# Reshaping a nanobody against a bacterial aspartic protease

The surface this nanobody covers is mostly β-strand, with a little adjoining loop. It offers hydrophobic side chains, exposed backbone and a positively charged arginine, and it belongs to a bacterial clan AA aspartic protease.

Target sequence: MMMGSVNSRREAIIQFVVLGENHQRQAIKAVIDTGYTGFLTLPSAIITKLGLTWYMQEEGILGDGSLCMFNVFEATVIWDGQIKSIEINESETDPLVGMGLLDGYELNIQGFAGGLVTIKPLS

Starting nanobody: EVQLVESGGGLVQPGRSLTLSCAASGFISSDTLVGWYRQAPGKQRELVAAITSVSIGYADSVKGRFTISRDNAKNSIYLQMNSLRPEDTALYYCAAFSLYIEGEDYWGQGTQVTVSS

Here is the predicted structure of the unmutated complex.
């Protein structure tokens, strides 16, 4: 089970470690975004710092409905007792955790500043 | 500066258990990832277990069989390895990596684990 909290901006925040190449590593605070179907977004500066390996480009749809090509990288995360390899979408927003990392989990959010966030395995 | 010294490796039969120990000779802060890596001949070094202030994680190949723990009073890190398999044969390294500071990586010299009949 993972735990986080709702911040003063009403964002559900979770923290975890991302591992890159040559034993690079960083603790990441990410906003949980159930509207994002991927795993994790990271800005270019963090991707470069971690030395992440470029994997491919992927087509996505922006908020205005237009198509855009996104760079995809590969990284390892420490997630709920598991060291797992995931795809990283490059984005200059704050890091986002999407439904890809929540697959198989129950998400509970107490919807107020300082409220508890829990991510509990369904099995 | 931190020095890491592993012990507890050896030759064991499949299905048996070993406990690896890693003694640290310096202070390891709460902002540190402490982990066990392993490297089999001809393969890349892989992380098998890690412990941080916010999480503990295991590689799929060892989850349910290996347990990482940390004893702050003894400044030591342990890897309990149960139900050992031939594919667990490797040189095992203790590591301590700062999560927020570039370049402060500490490695042990490694301890050999060989699982064979």
């Amino acid at each position: 089970m993972m735990m986080g909290s709702v911040n003063s901006r009403r964002e559900a925040i979770i923290q975890f470690v991302v591992l890159g190449e040559n034993h690079q590593r960083q603790a990441i605070k990410a906003v949980i975004d159930t509207g994002y179907t991927g795993f994790l977004t990271l800005p270019s500066a963090i991707i470069t710092k971690l030395g992440l390996t470029w994997y491919m480009q992927e087509e996505g749809i922006l908020g205005d409905g237009s198509l855009c090509m996104f760079n995809v990288f590969e990284a390892t995360v420490i997630w709920d007792g598991q060291i797992k390899s995931i795809e990283i979408n490059e984005s200059e927003t704050d890091p986002l955790v999407g439904m890809g990392l929540l697959d198989g989990y129950e998400l509970n959010i107490q919807g107020f500043a300082g409220g508890l966030v829990t991510i509990k395995p369904l099995s | 500066e931190v020095q890491l010294v592993e012990s507890g490796g050896g030759l064991v039969q499949p299905g048996r258990s070993l406990t690896l120990s890693c003694a640290a000779s310096g202070f390891i802060s709460s902002d540190t990832l402490v982990g066990w890596y392993r490297q089999a001949p001809g393969k890349q070094r892989e992380l098998v277990a890690a412990i941080t202030s916010v999480s503990i994680g295991y590689a799929d190949s060892v989850k349910g069989r290996f347990t990482i723990s940390r004893d702050n009073a003894k400044n030591s890190i342990y890897l309990q390895m149960n139900s050992l398999r031939p594919e667990d044969t490797a040189l095992y390294y203790c590591a301590a990596f700062s999560l927020y500071i570039e370049g402060e990586d500490y490695w042990g010299q490694g301890t050999q684990v060989t699982v064979s009949s």

Numbering runs sequentially along each chain and follows no antibody scheme. Every structure and binding outcome here is a computational estimate, and none comes from an experiment.

In the starting model, the binder's CDR2 loop lies against target Q15, V17 and I78 and pairs with the backbone of target G81 and I83. Its CDR3 loop gathers around target R25, while framework residues L47 and W107 rest on target I83 and H23, respectively.

## Trial 1: D105E

What happens when an acidic side chain in CDR3 grows by one carbon?

Prediction: The variant ranks lower than the starting design. Binder D105 forms a salt bridge with target R25, whereas the glutamate variant cannot be placed reliably. The charge is unchanged, and the contacts do not explain the loss.

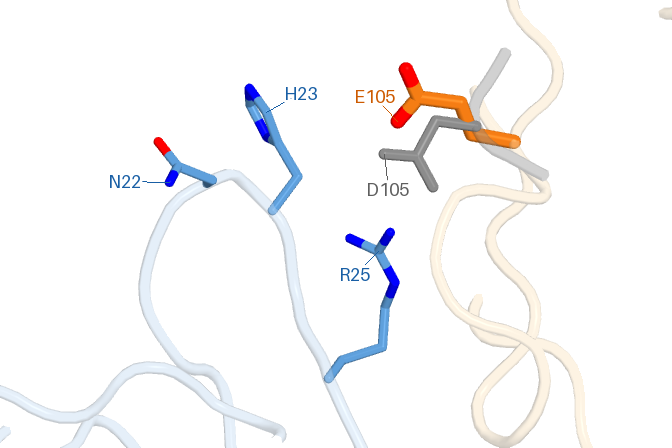
D105E beside target N22, H23 and R25, with the old side chain gray, the new one orange and target residues blue. Each close-up shows one of several predicted models, with close polar atoms joined by dashes; a bond that most other predictions lack is treated as absent in the text.

## Trial 2: L33Y

How does tyrosine fare in place of a CDR1 leucine?

Prediction: The change is predicted to impair binding. Binder L33 only grazes target V17, L19 and I78, and with tyrosine the binding geometry becomes uncertain. A larger ring with a polar tip may fit poorly over this hydrophobic patch.

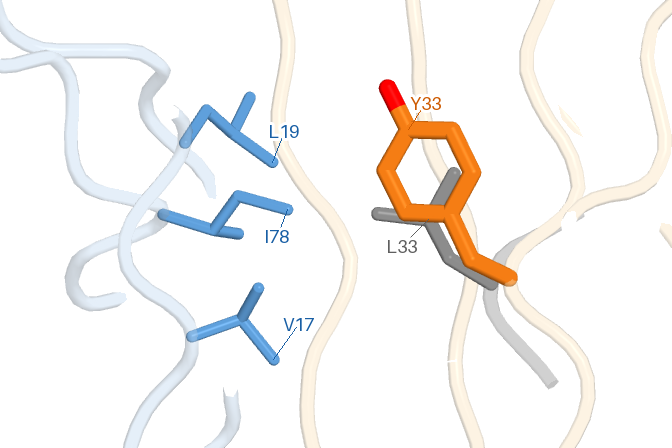
L33Y with target V17, L19 and I78.

## Trial 3: Y100D

What if a CDR3 tyrosine becomes aspartate?

Prediction: This is a poorer predicted binder. Binder Y100 lies against target A27, and the variant finds no dependable placement. Alanine's methyl group probably suits an aromatic neighbor better than a short, charged one.

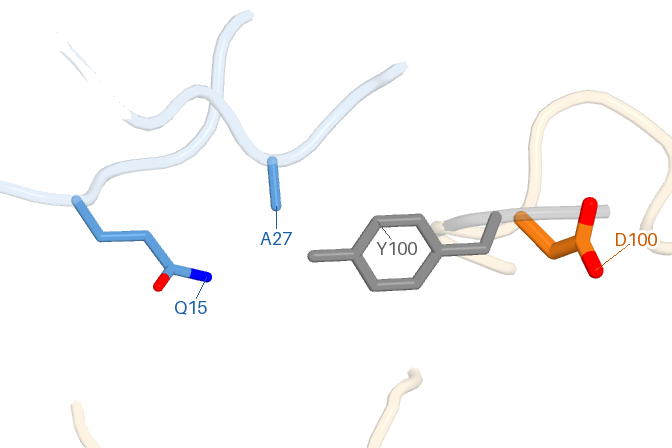
Y100D, laid onto the earlier design's pose, with target Q15 and A27.

## Trial 4: Y58T

Does it matter if a CDR2 tyrosine shrinks to threonine?

Prediction: The ranking is about the same, and the change is not kept. Either residue makes backbone hydrogen bonds with the backbone of target G81 and I83. This pairing uses main-chain atoms, which may be why the ring is dispensable.

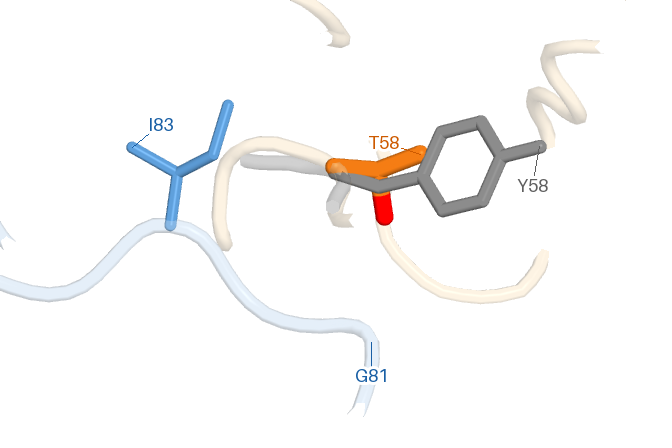
Y58T with target G81 and I83.

## Trial 5: Y100V

Can a small hydrophobic residue stand in for CDR3's Y100?

Prediction: Predicted affinity decreases. Tyrosine's contact with target A27 gives way to an unresolved binding mode. Taken with the aspartate result, this suggests that the ring's reach or flat face matters, beyond simple hydrophobicity.

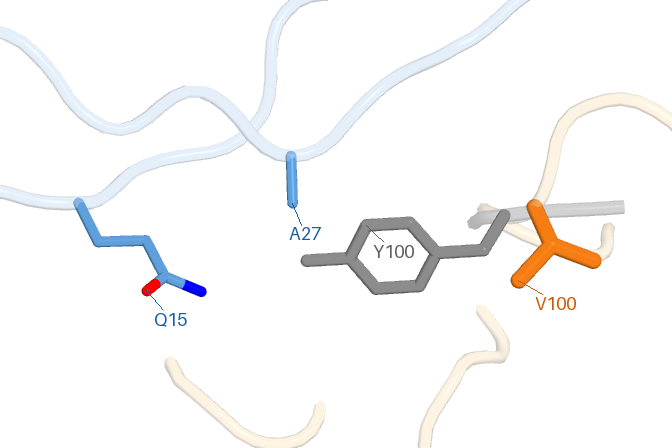
Y100V with target Q15 and A27.

## Trial 6: I56T

What follows when a CDR2 isoleucine becomes the more polar threonine?

Prediction: The design ranks worse. Binder I56 hydrogen-bonds to target G81, backbone to backbone, while the variant has no trustworthy placement. The nonpolar side chain may support the loop's shape, though the contacts cannot show this.

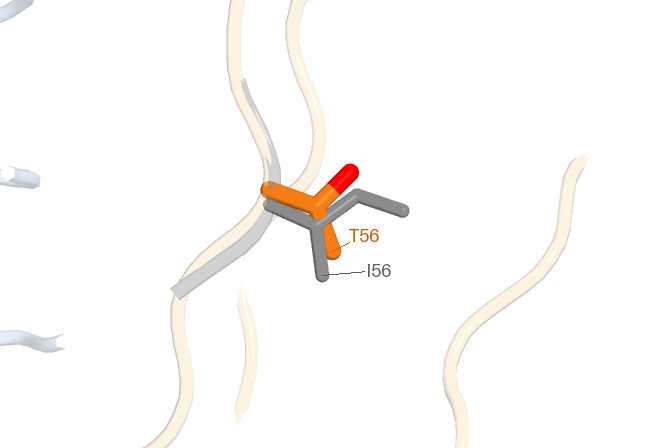
I56T, with no target residue close enough to be drawn.

## Trial 7: S98D

How does an added negative charge in CDR3 play out?

Prediction: It is predicted to impair binding. Binder S98 uses its backbone to hydrogen-bond with target R25, and with aspartate the complex is uncertain. A nearby arginine does not guarantee a salt bridge, and the charge may instead disturb an already acidic loop.

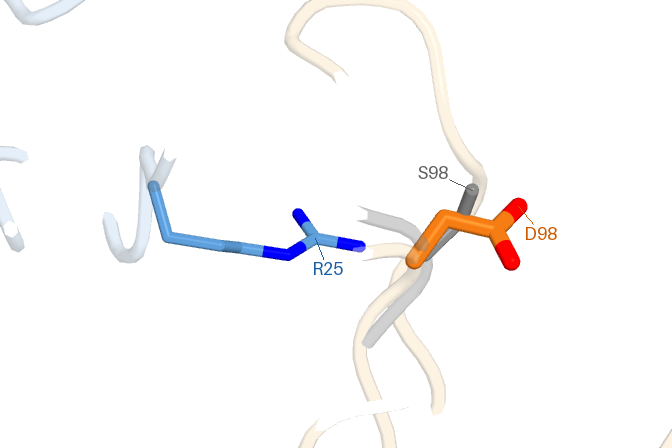
S98D with target R25.

## Trial 8: I101L

Does moving a side-chain branch in CDR3 make a difference?

Prediction: Predicted affinity is essentially unchanged. Binder I101 brushes target R25, and leucine makes no consistent contact, so the position appears peripheral. Binder Y100 gains a hydrogen bond to target Q15 without lifting the rank.

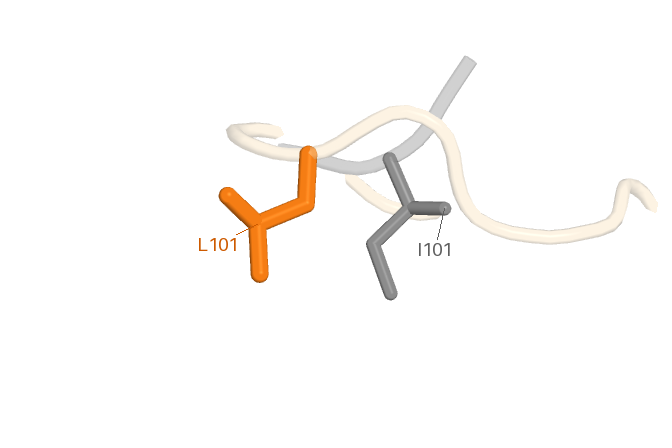
I101L, with no target residue near enough to show.

## Trial 9: E104D

What does shortening a CDR3 glutamate do?

Prediction: The variant ranks level with the starting design, which remains the best design so far. The backbone hydrogen bond from binder E104 to target R25 fades to a glancing contact. That bond seems to contribute little here.

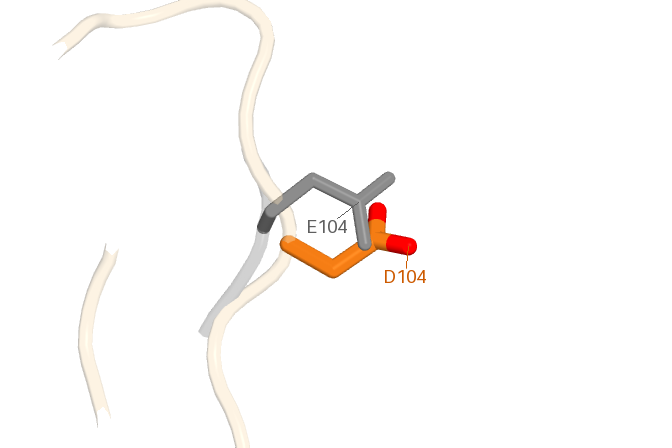
E104D, with no target residue within drawing distance.

## Trial 10: F97L

What if a CDR3 phenylalanine becomes leucine?

Prediction: The variant ranks higher and becomes the best design so far. Binder F97 contacts target H23 and R25; leucine keeps only R25, while binder framework residue R45 now meets H23. The smaller side chain may preserve nonpolar contact with the arginine while letting the framework approach.

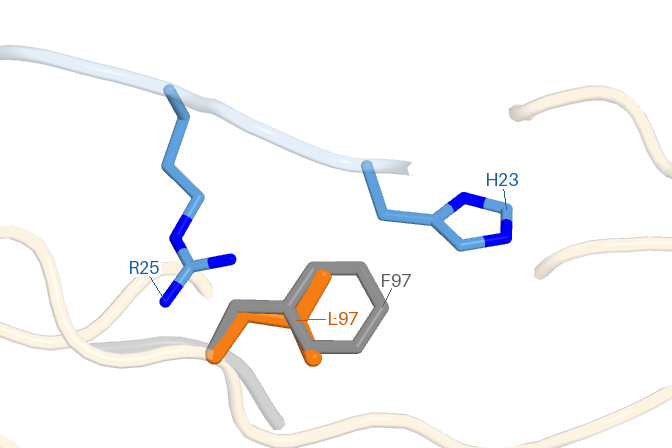
F97L with target H23 and R25.

## Trial 11: I56N and L99Y

With L97 carried forward, how do asparagine in CDR2 and tyrosine in CDR3 fare together?

Prediction: The pair ranks far lower. Beforehand, binder I56 pairs with the backbone of target G81, and binder L99 nestles against target V17 and R25. Afterward, no reliable arrangement emerges. Polarity at 56, bulk at 99 or both could be responsible.

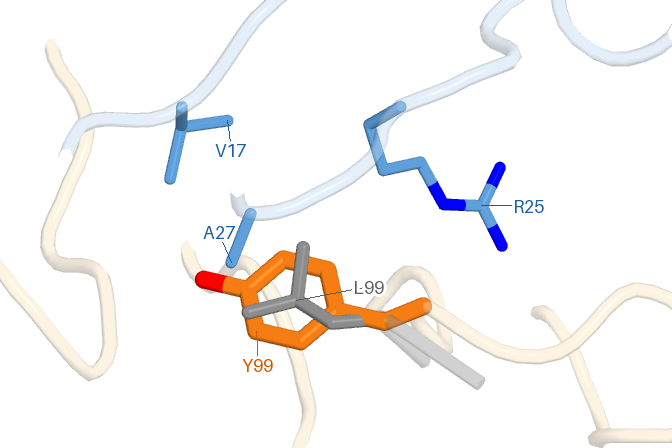
L99Y with target V17, R25 and A27.

## Trial 12: Y58K

How does CDR2 respond to lysine at position 58?

Prediction: Predicted affinity decreases sharply. The main-chain hydrogen bonds to target G81 and I83 persist, so the contacts leave the drop unexplained. Since the starting design tolerates threonine, lysine's charge or long, flexible chain is a likelier cause than loss of the ring.

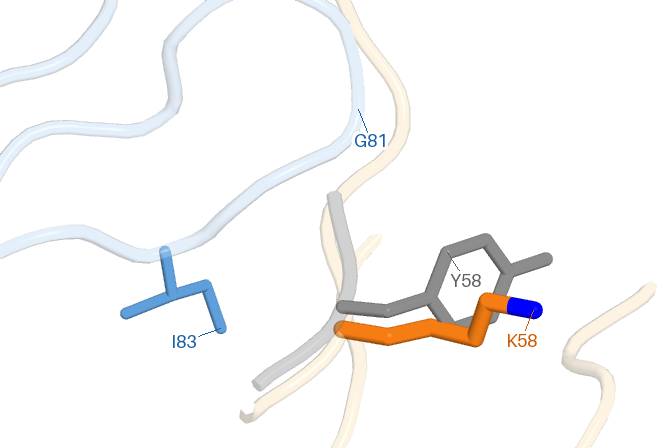
Y58K with target G81 and I83.

## Trial 13: G57R and S98N

What comes of combining arginine in CDR2 with asparagine in CDR3?

Prediction: This is a much poorer predicted binder. Binder G57 skims target I78, G81, Q82 and I83, and binder S98 has a backbone hydrogen bond to target R25. The variant's position on the target is uncertain. Arginine may crowd a spot that glycine fits, but its effect cannot be separated from that of S98N.

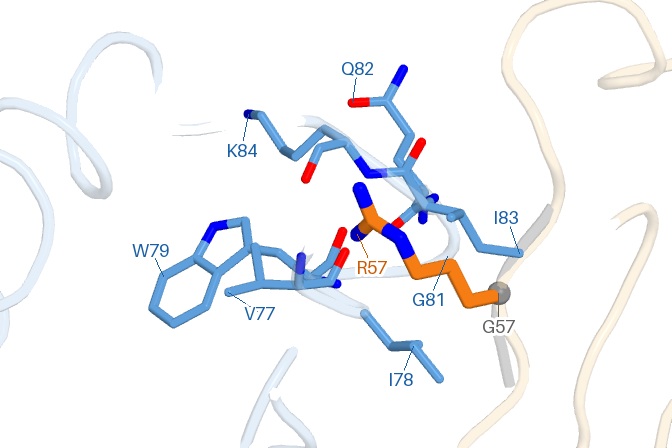
G57R, laid onto the earlier design's pose, with target residues including I78, G81, Q82 and I83.

## Trial 14: I56V

What happens when CDR2's I56 loses one carbon?

Prediction: The rank holds about steady, and isoleucine stays. The backbone hydrogen bond to target G81 gives way to light contact with target I78 and G81. Valine resembles threonine in shape, so their different outcomes suggest that nonpolar character matters more than this bond.

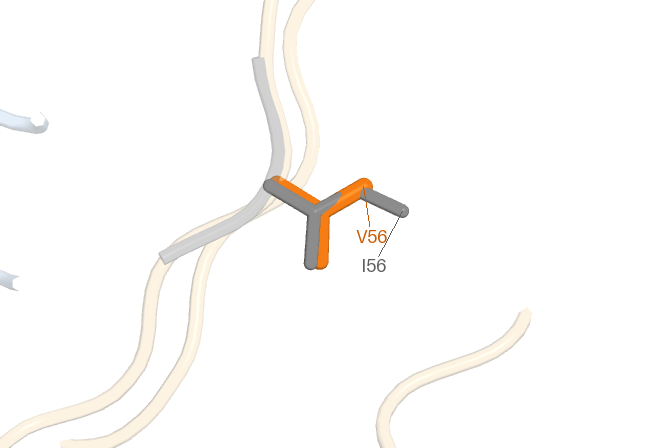
I56V, with no target residue close enough to appear.

## Trial 15: V54I and A59V

What is the effect of enlarging two hydrophobic side chains in CDR2?

Prediction: Predicted affinity increases, and both changes join L97 in the best design so far. Binder V54 rests on target Q15, whereas isoleucine also reaches F16 and V17. At binder position 59, valine turns a faint contact with target I83 into close packing. Better nonpolar coverage plausibly outweighs the loss of binder I56's backbone bond to target G81, though neither change can be credited alone.

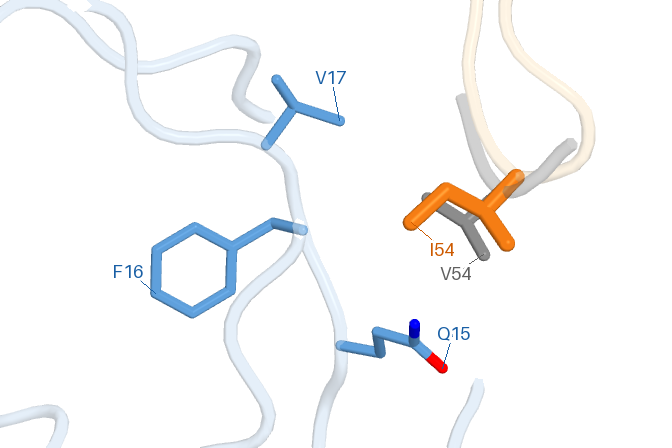
V54I with target Q15, F16 and V17.

## Trial 16: S55T

How does an extra methyl group on a CDR2 serine fare?

Prediction: The variant ranks worse than the best design so far. Binder S55 now only brushes target V17 and I78. Threonine settles against I78, but binder I54 loses its contact with target V17. The branched side chain may displace its neighbor.

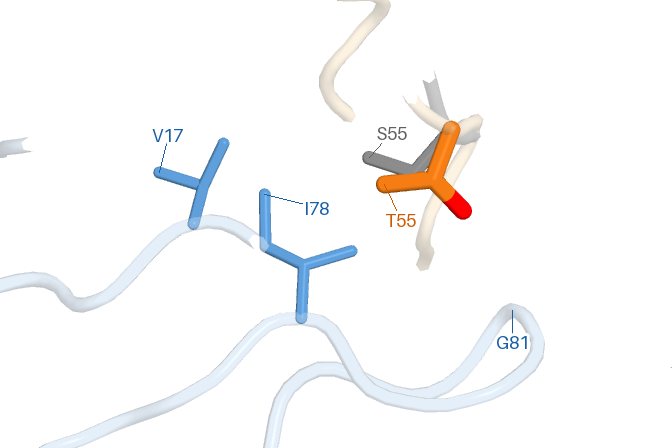
S55T with target V17, I78 and G81.

## Trial 17: S98G

What if CDR3's S98 loses its side chain altogether?

Prediction: Predicted binding is about the same, and serine is retained. Glycine preserves the backbone hydrogen bond to target R25. The hydroxyl thus appears unnecessary, although the aspartate result suggests that the position is still selective.

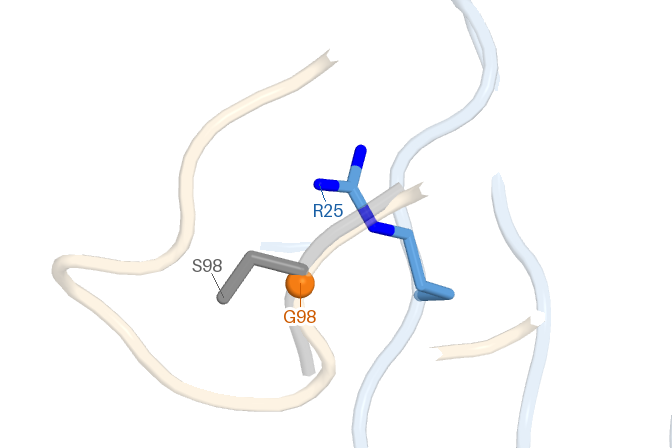
S98G with target R25.

## Trial 18: S55E

What does glutamate do at CDR2 position 55?

Prediction: It ranks about equally and is not carried forward. Where serine lightly touches target V17 and I78, glutamate lies along I78 and hydrogen-bonds to the backbone of target D80 and G81. Binder I54 again loses target V17. The new bonds, which threonine lacks, may offset that cost.

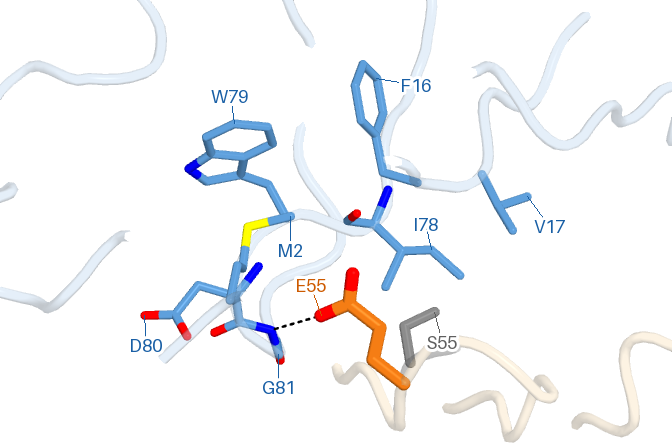
S55E with target residues including V17, I78, D80 and G81.

## Trial 19: D105E

How does the longer CDR3 acid fare with I54, V59 and L97 in place?

Prediction: It is predicted to improve binding and is kept. Glutamate maintains aspartate's salt bridge to target R25, and binder E104 regains the backbone hydrogen bond to R25 seen in the starting model. The same change ranks lower in trial 1, so the intervening changes may create a geometry that suits the longer side chain.

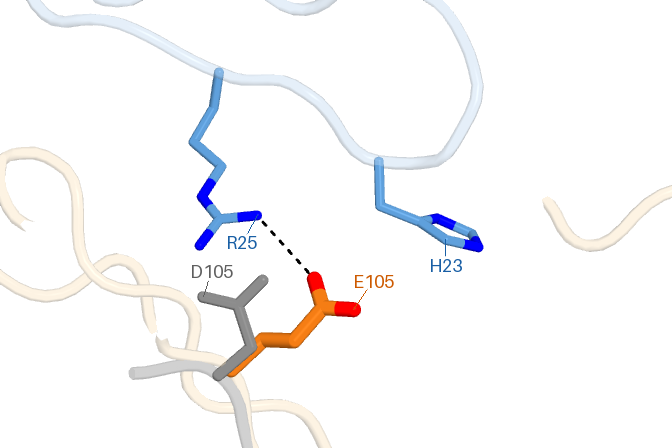
D105E with target H23 and R25.

## The design with V54I, A59V, F97L and D105E

The overall best design carries these four changes. It ranks far higher than the starting nanobody, and its interface is predicted with moderate confidence.

Final sequence: EVQLVESGGGLVQPGRSLTLSCAASGFISSDTLVGWYRQAPGKQRELVAAITSISIGYVDSVKGRFTISRDNAKNSIYLQMNSLRPEDTALYYCAALSLYIEGEEYWGQGTQVTVSS

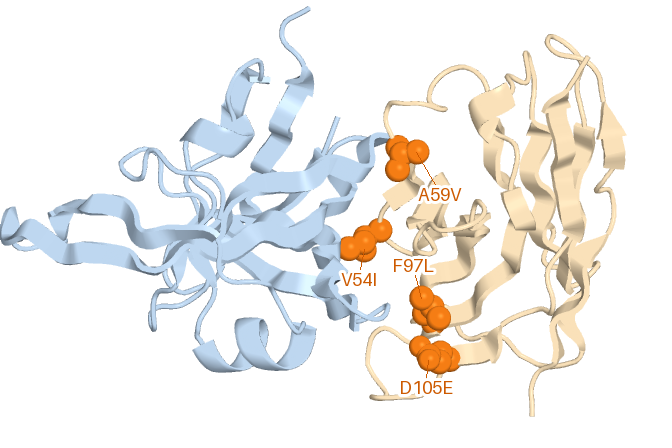
The whole final complex, with the target pale blue, the binder pale orange and side chains that differ from the start as orange spheres.

## What does this target want from a binder?

Over the target's strands, the predictions favor medium-sized hydrophobic side chains: binder I54 across target Q15, F16 and V17, together with binder V59 joining L47 on target I83. Between positions 54 and 59, they favor a nonpolar residue at 56 and an uncharged tyrosine or threonine at 58, whose backbone pairs with target G81 and I83.

Around target R25, they favor binder leucines at 97 and 99, serine or glycine at 98, and an acid at 105, with glutamate preferred only in the later design. Binder Y100 supplies a ring against target A27, and framework residues Y37, R45 and W107 surround target H23.

The predictions argue against tyrosine at binder position 33, threonine at 55 or 56, lysine at 58, aspartate at 98, and aspartate or valine at 100. They strongly disfavor I56N with L99Y and G57R with S98N, though only as pairs. Throughout, a new contact has to be weighed against what neighboring residues lose, and a change's predicted value can depend on the design that receives it.